Substitutions in a nanobody designed against the bacterial ATP synthase epsilon chain

Target, the bacterial ATP synthase epsilon chain: MAEAKKTIHLELITPSEIAIHRDVYSIIAPGIDGYLGILPGHTNLITSLKPGKLILKFGEEEKVLRIGSGYLEVTPAQVILLTEFVKVSEEEREEMEKWAIEYEPHE

Starting nanobody, numbered sequentially along the chain: QVQLVESGGGLVQPGGSLRLSCAASGFTISDYVMTWVRQAPGKGPEWIADISRSGSPIRDDSTKGRFTISRDNAKNTLYLQMTSLKPEDTALYYCTAVSWGPGYFGYSDEYRGPGTQVTVSS

Backbone model:
């Protein structure tokens, strides 16, 4: 049965925490050879990341974050993003905590 | 041709203000996340601020309260309002644009301007 809209499960991990744990519609990440767009059904991929912006789309919203160097692994089950840090403004830190961790889908 | 062209730089005294503009041609910034970056001689690039397509800004804490990013999609132009300028703000300031590519494999469009020089000196 086809779903209304496909998503990607994202795990963004820093040395101190799992910073993001949620489904997203798309990911733009700063690969070493240029920005990469990851959509549902993307082939398997492992690549290095350079410092830059991470852009996540979910629902009608788009979130922009700054990340450090790291690695990106795309699998059929999930995308794992390892990075040195995630930077947001003080003004947006509270909002990030509300959207970054998604608990189990609706019952 | 796709272009980003920055303007509004120059020589200014400490405590002064400048408004930088980044005008886009050949594409519509409304589809892009826009960014201001600066680079001082002998240093790596330093991010200043991003602004989402809807106009939500993310600013670096080191320049918060002094620098404000904004966009005017109708004029296809990005702005950086700078106040309380300090000598350490001396740098080349440039803008970038990132969004989804036109259906290309895995890659997103990224554009960068040549920059405008800001020099803060007595």
């Amino acid at each position: 049965m086809a779903e209304a809209k496909k998503t990607i499960h994202l795990e963004l991990i820093t040395p101190s925490e799992i910073a993001i744990h949620r489904d997203v519609y798309s990911i733009i990440a700063p690969g070493i050879d240029g920005y990469l767009g990851i959509l549902p059904g993307h082939t398997n991929l492992i690549t290095s990341l350079k410092p830059g912006k991470l852009i996540l789309k979910f629902g009608e919203e788009e979130k922009v974050l700054r990340i450090g160097s790291g690695y990106l692994e795309v699998t059929p089950a999930q995308v794992i993003l390892l990075t040195e840090f995630v930077k947001v403004s003080e003004e947006e830190r509270e909002e990030m905590e509300k959207w970054a961790i998604e608990y189990e889908p609706h019952e | 041709q796709v272009q980003l062209v920055e303007s509004g730089g120059g020589l200014v005294q400490p405590g002064g203000s400048l408004r930088l503009s980044c005008a886009a041609s050949g594409f519509t910034i409304s589809d892009y996340v826009m960014t201001w970056v600066r680079q001082a001689p002998g240093k790596g690039p330093e991010w200043i601020a991003d602004i989402s397509r809807s106009g939500s800004p993310i600013r670096d804490d080191s320049t918060k309260g002094r620098f404000t990013i904004s966009r005017d999609n109708a004029k296809n132009t990005l702005y950086l309002q700078m106040t309380s300028l300090k000598p350490e703000d001396t740098a080349l300031y440039y803008c970038t644009a990132v969004s989804w590519g036109p259906g290309y494999f895995g890659y997103s469009d990224e554009y960068r301007g040549p920059g405008t020089q800001v020099t803060v000196s007595s």

All structures and outcomes below were computed from predictions of the complex and its interface, and none was measured.

The first variant, with W100R and Y107S in CDR3, was less likely to bind than the starting nanobody, by the model. Trp100 had rested against target Ser26, Ile27, Ile28, Gly37 and Leu39, and Tyr107 against target Leu36. The variant could not be placed reliably, perhaps because charged or small polar side chains suited this largely nonpolar surface poorly.

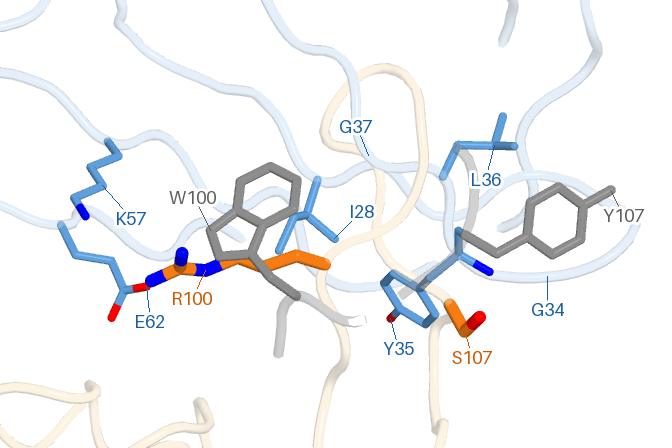
W100R and Y107S on the starting pose near target Ile28 and Leu36, with old side chains gray, new ones orange and target residues blue. Dashes in these pictures mark polar contacts in a single prediction; the description keeps to bonds found in a majority of the models.

Combining T35A in CDR1 with R59K in CDR2 also lowered the predicted likelihood of binding. Thr35 had hydrogen-bonded to target Lys53, and Arg59 had formed a salt bridge with target Glu91. Lysine retained the charge, whereas alanine removed the hydroxyl, but without a dependable structure neither could be singled out.

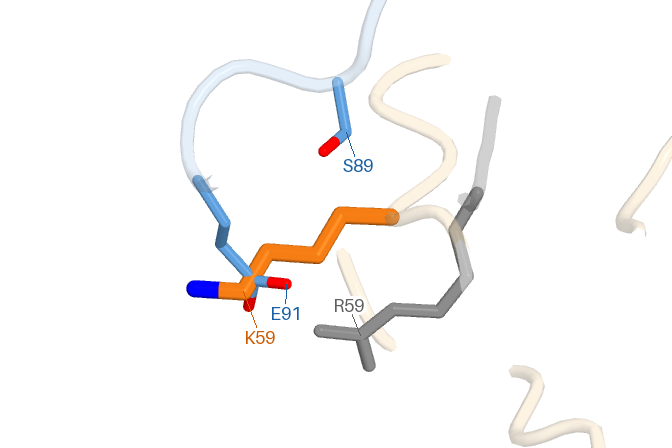
R59K on the starting pose, beside target Ser89 and Glu91.

The model rated D50S in CDR2 with V98Y in CDR3 less likely to bind, and left its position uncertain. Serine could not replace the salt bridge from Asp50 to target Arg66. Tyrosine may also have been too large for the space Val98 occupied against target Tyr35 and Lys53.

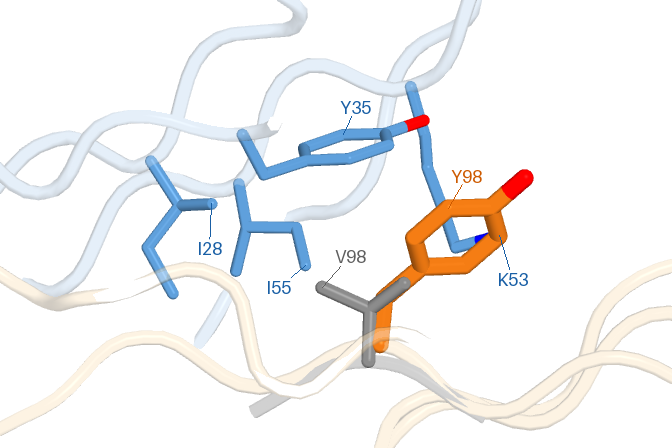
V98Y on the starting pose, near target Tyr35, Lys53 and Ile55.

With R59N and the CDR3 substitution S99R, binding was again predicted to be less likely. Neutral asparagine gave up the charge pairing with target Glu91, while a long, charged arginine replaced a serine that only grazed target Ile28. No clear binding mode emerged to show which mattered.

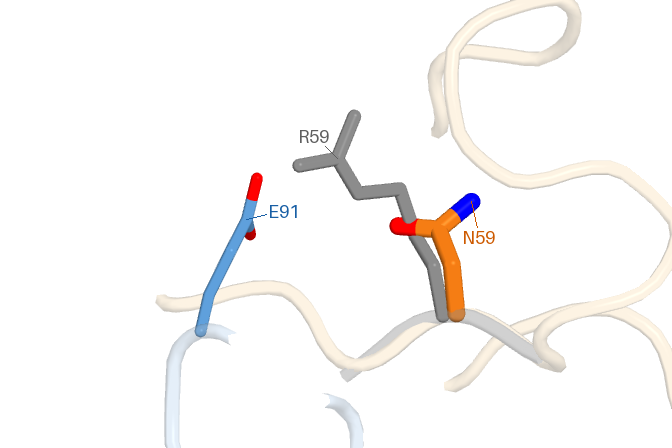
R59N on the starting pose, with target Glu91.

Pairing R59N with V33I in CDR1 likewise gave a less likely binder, by the model, with no settled orientation. Val33 had fitted against target Lys53, Ile55 and Val64, where an extra carbon might have caused crowding. Loss of the salt bridge to target Glu91, shared with the preceding variant, was also a plausible cause.

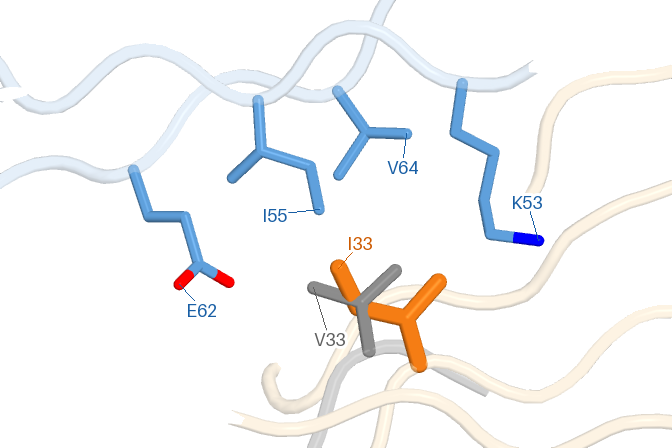
V33I among target Lys53, Ile55 and Val64.

The CDR3 substitutions F105R and Y107G reduced the modelled chance of binding. Phe105 had lain against target His42 and Tyr107 against target Leu36. The new contacts were unresolved, but removing both rings probably cost packing surface, and glycine may have loosened the loop.

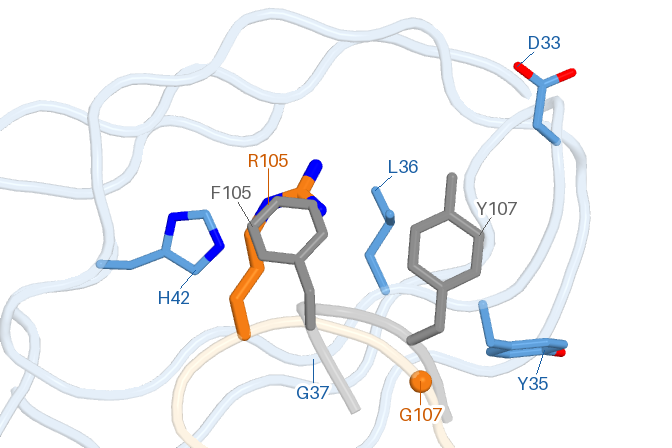
F105R and Y107G with target Leu36 and His42.

A variant carrying D50N and I58L, both in CDR2, was computed to be less likely to bind and gave no trustworthy complex. Asparagine resembled Asp50 in shape but lacked the charge that paired with target Arg66. Leucine moved the branch point of Ile58, which had contacted target Val64, Val88 and Ser89. Either could have disturbed the fit.

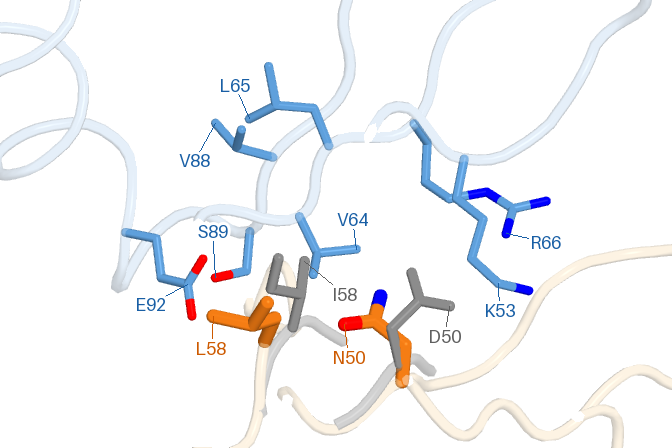
D50N and I58L on the starting pose, near target Val64, Arg66 and Val88.

With S99G and W100F in CDR3, the nanobody was more likely to bind, by the model, and this variant became the parent sequence. Phe100 kept the contacts with target Ser26, Ile28, Gly37 and Leu39, losing only Ile27. Gly99, like serine, merely brushed target Ile28. Elsewhere, binder Ser52 and Arg53 gained packing against target Glu62. Glycine may have let the loop settle differently, although its effect was not separated from that of the smaller ring.

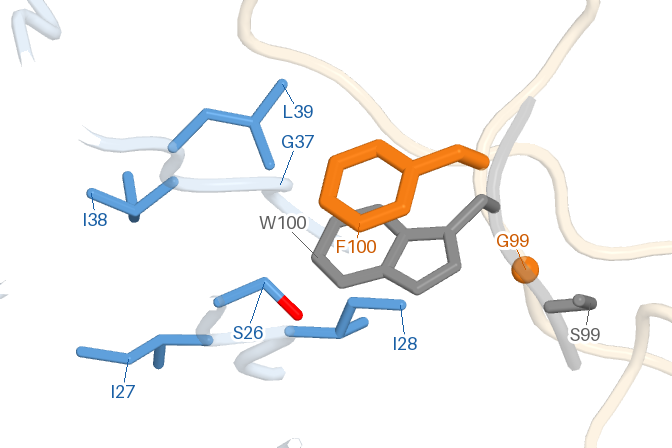
S99G and W100F beside target Ser26, Ile28, Gly37 and Leu39.

Adding V33R and F100H to this parent sequence made predicted binding far less likely. Arginine put a long cation where Val33 had touched target Lys53, Ile55 and Val64, and histidine offered a more polar ring to target Ile28 and Leu39. Repulsion and poorer hydrophobic packing were plausible, though the structure was too uncertain to confirm them.

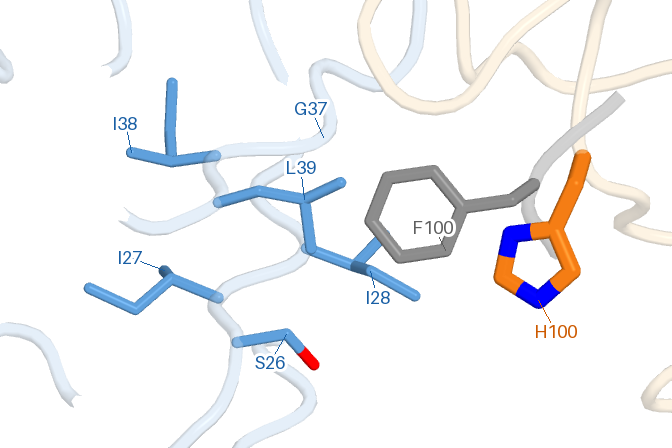
F100H with target Ser26, Ile28 and Leu39.

The modelled likelihood of binding fell sharply with D50T and F105M, and no reliable arrangement was found. Threonine, like serine and asparagine before it, could not form the salt bridge to target Arg66. Flexible methionine may also have been a poor substitute for the flat Phe105 ring, which lay against target Leu39 and His42 in the parent sequence.

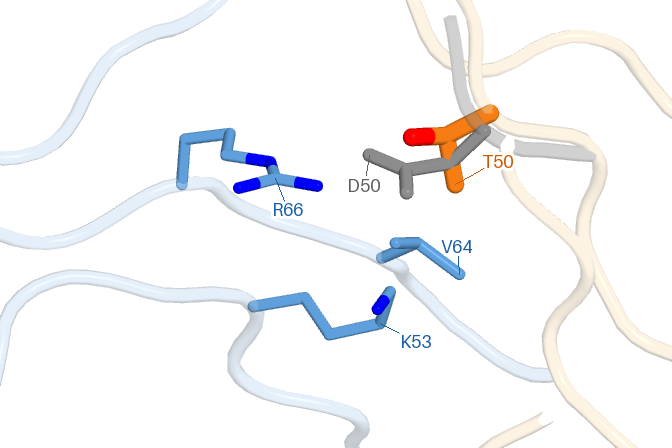
D50T on the parent pose, near target Lys53, Val64 and Arg66.

T35Y with I58M yielded a variant that the model judged much less likely to bind and could not position securely. The hydroxyl of tyrosine, much farther from the backbone, probably could not reproduce the bond from Thr35 to target Lys53. Methionine meanwhile replaced the branched side chain resting on target Val64 with a more mobile one.

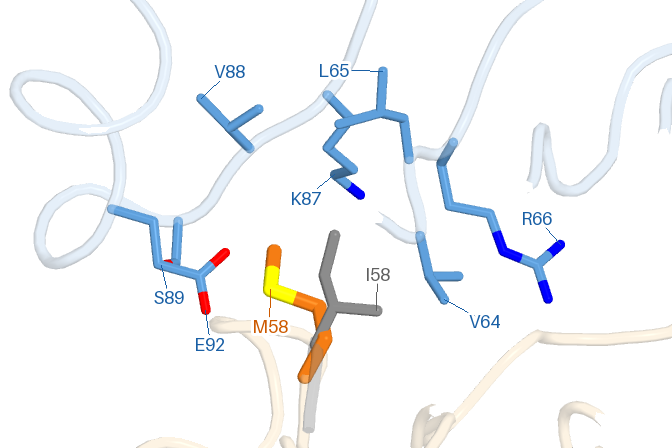
I58M on the parent pose, near target Val64, Leu65 and Val88.

The CDR2 pair S52F and R53G was also far less likely to bind, by the model. Both original residues had packed against target Glu62, and Arg53 had added a salt bridge and a backbone hydrogen bond, despite the nearby positive charge of target Lys57. The new geometry was undetermined, but a bulky ring beside a flexible glycine may have disrupted this contact.

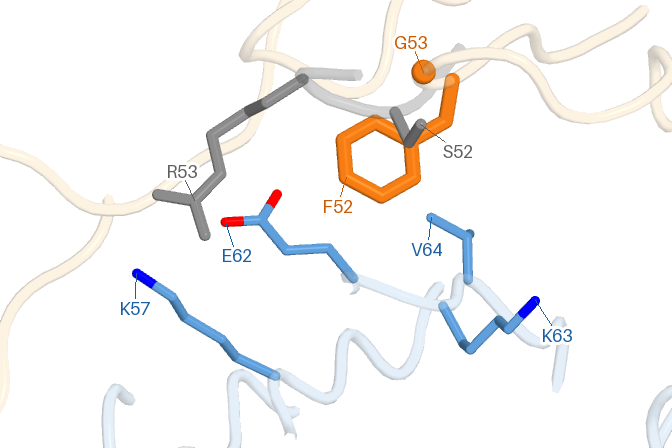
S52F and R53G with target Lys57, Glu62 and Val64.

Introducing D50E and V98W caused a large drop in the predicted chance of binding, and left the complex ill defined. Glutamate kept the charge that paired with target Arg66 but extended its reach. Tryptophan added considerable bulk where Val98 had met target Tyr35, Lys53 and Ile55. One or both sites apparently had little room to spare.

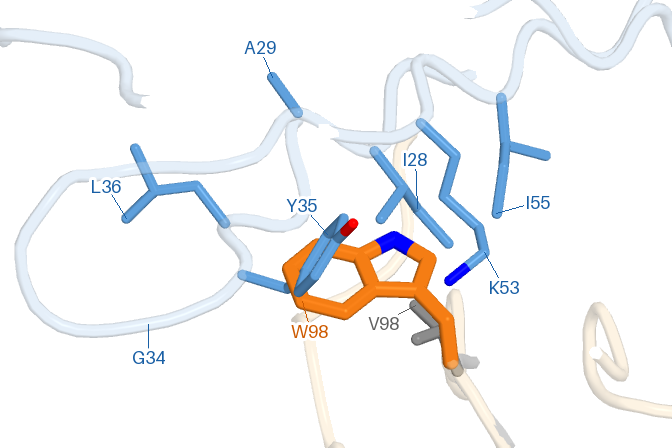
V98W on the parent pose, among target Tyr35, Lys53 and Ile55.

S52L in CDR2 with S108A in CDR3 gave a more likely binder, by the model, and both were carried forward. Leu52 retained the contact with target Glu62 and reached Val64. Ala108 lost the serine's hydrogen bond to the target Gly37 backbone, but kept its backbone bond to target Tyr35 and added packing against Ile28. Binder Tyr104 now bonded to Gly37, and Ile58 met target Glu92, while Trp47 and Asp50 lost contact with target Lys87 and Val64, respectively. The added nonpolar packing may have outweighed these losses.

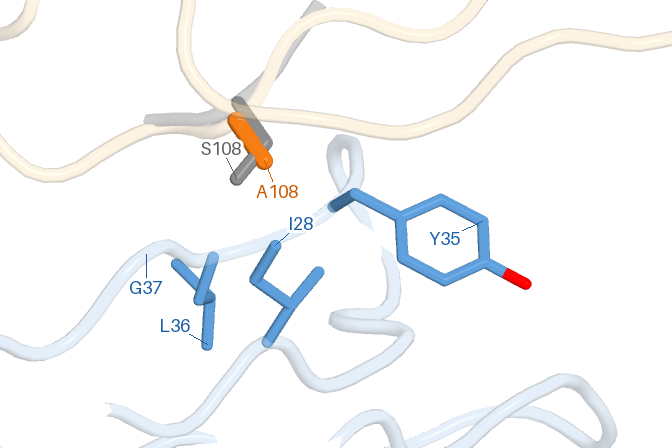
S108A beside target Ile28, Tyr35 and Gly37.

On the new parent sequence, T35L and Y107M left binding far less likely in the prediction, with no convincing placement. Leucine could not hydrogen-bond to target Lys53, and methionine removed the ring that had lain on target Leu36. This agreed with earlier replacements of Thr35 and Tyr107, although neither was changed alone.

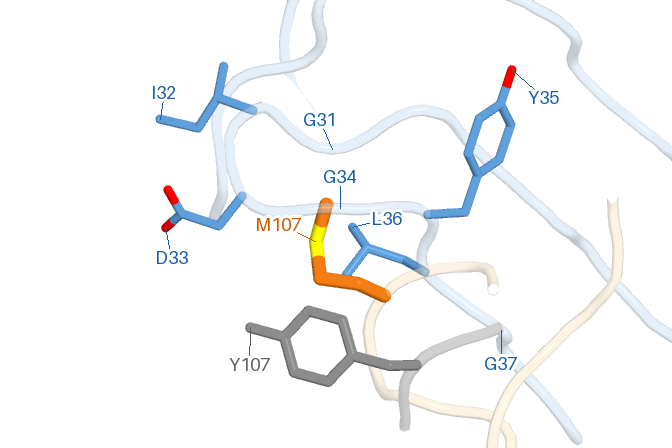
Y107M on the parent pose, near target Tyr35 and Leu36.

The CDR2 substitutions L52R and R53L raised the computed likelihood of binding and entered the parent sequence. Arg52 gave up the leucine's packing on target Glu62 and Val64, but formed salt bridges with target Glu61 and Glu92 and a hydrogen bond to the Glu62 backbone. Leu53 lost the salt bridge to Glu62 while keeping the packing and backbone bond, and binder Ser54 gained a hydrogen bond to Glu61. The positive charge may have been better placed at position 52 for this acidic patch.

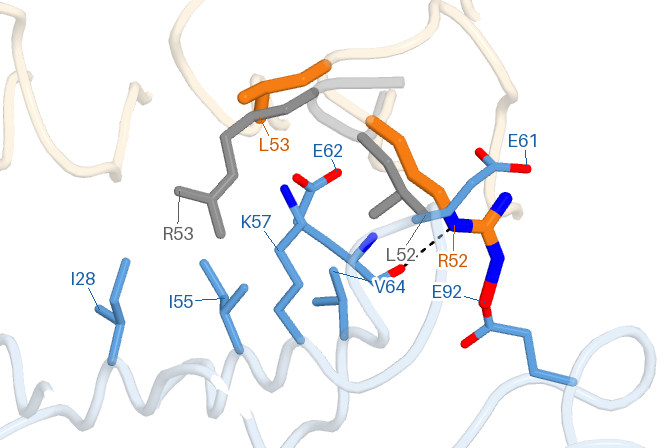
L52R and R53L with target Glu61, Glu62 and Glu92.

R52S and F100W, which restored two starting residues, made the nanobody more likely to bind, by the model, and were retained. Ser52 only skimmed target Val64, without the arginine's salt bridges, and Trp100 touched the same target residues as Phe100. The nanobody shifted, bringing its Trp47, Asp50 and Ile58 against target Lys87, Lys53 and Leu65, respectively. Polar links from binder Ser54, Arg59 and Asp61 to target Glu61, Glu91 and Glu90 were lost. The gain may have come from this overall repacking, since the local contacts did not explain it.

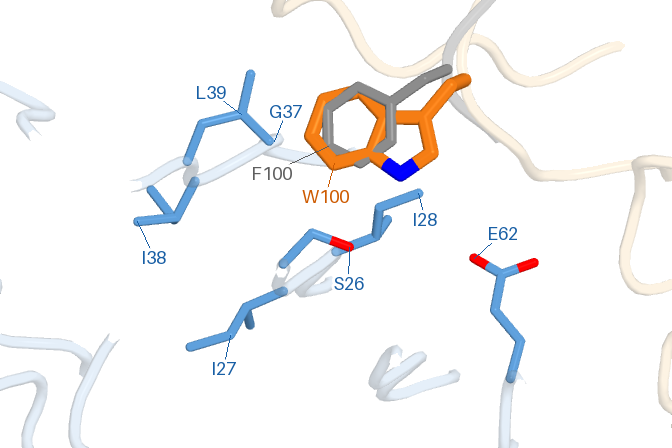
F100W beside target Ser26, Ile28, Gly37 and Leu39.

With S52G and G99A, the model found binding far less likely. Gly52 made only glancing contact with target Glu62 and Val64, and Ala99, like glycine, scarcely reached target Ile28. Binder Val98 lost its packing on target Lys53, while Asp50 gained contact with target Val64 and Ala108 a backbone bond to target Tyr35. These small changes did not account for so large a decline, which may have reflected altered loop conformations.

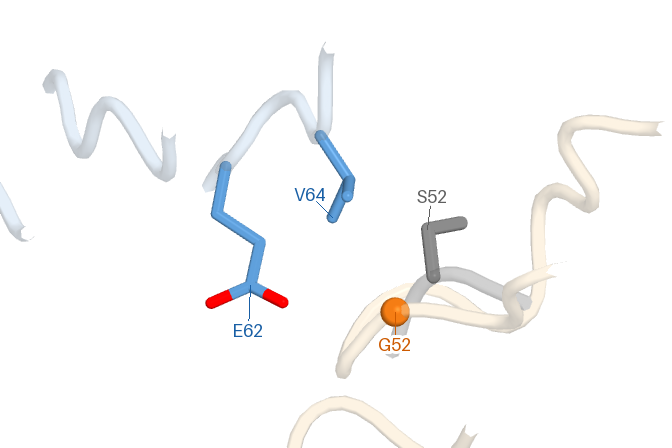
S52G with target Glu62 and Val64.

The best design was the variant obtained with R52S and F100W. It differed from the start by R53L, S99G and S108A, was predicted to be far more likely to bind, and had a confidently modelled interface. Its sequence was: QVQLVESGGGLVQPGGSLRLSCAASGFTISDYVMTWVRQAPGKGPEWIADISLSGSPIRDDSTKGRFTISRDNAKNTLYLQMTSLKPEDTALYYCTAVGWGPGYFGYADEYRGPGTQVTVSS

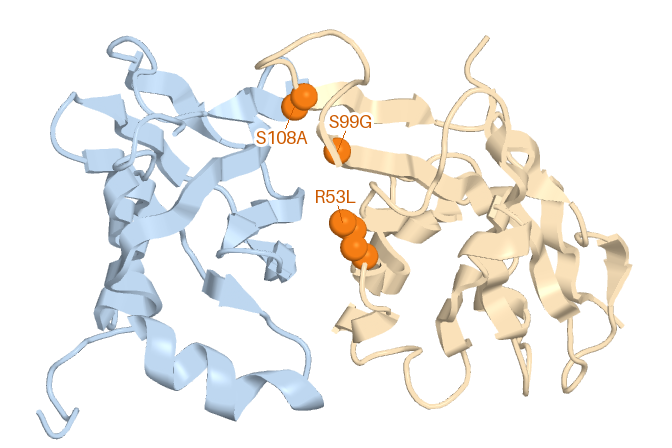
The final complex, with the target pale blue, the nanobody pale orange and side chains that differ from the start as orange spheres.

Overall, the predictions favored a hydrophobic aromatic residue, tryptophan or phenylalanine, at binder position 100, against target Ser26, Ile28, Gly37 and Leu39. Compact Val33 and Val98 covered the region around target Ile55, Ile58 lay against target Val64, Leu65 and Val88, and Ala108 and Glu110 met target Tyr35. The preferred polar contacts addressed the target's basic residues, with binder Asp50 pairing with Arg66, Asp61 with Lys87, and Thr35 and Thr96 hydrogen-bonding to Lys53. Framework Trp47 packed alongside target Arg66 and Lys87. Binder Gly99 and Leu53 accompanied the best result, whereas serine, leucine and arginine at position 52 each appeared in an improved variant.

The predictions disfavored variants that enlarged binder positions 33 or 98, replaced Thr35, Asp50, Ile58 or Arg59, put arginine or histidine at 100, or removed the rings at 105 and 107. Because every variant carried two substitutions, these preferences remained inferences from pairs.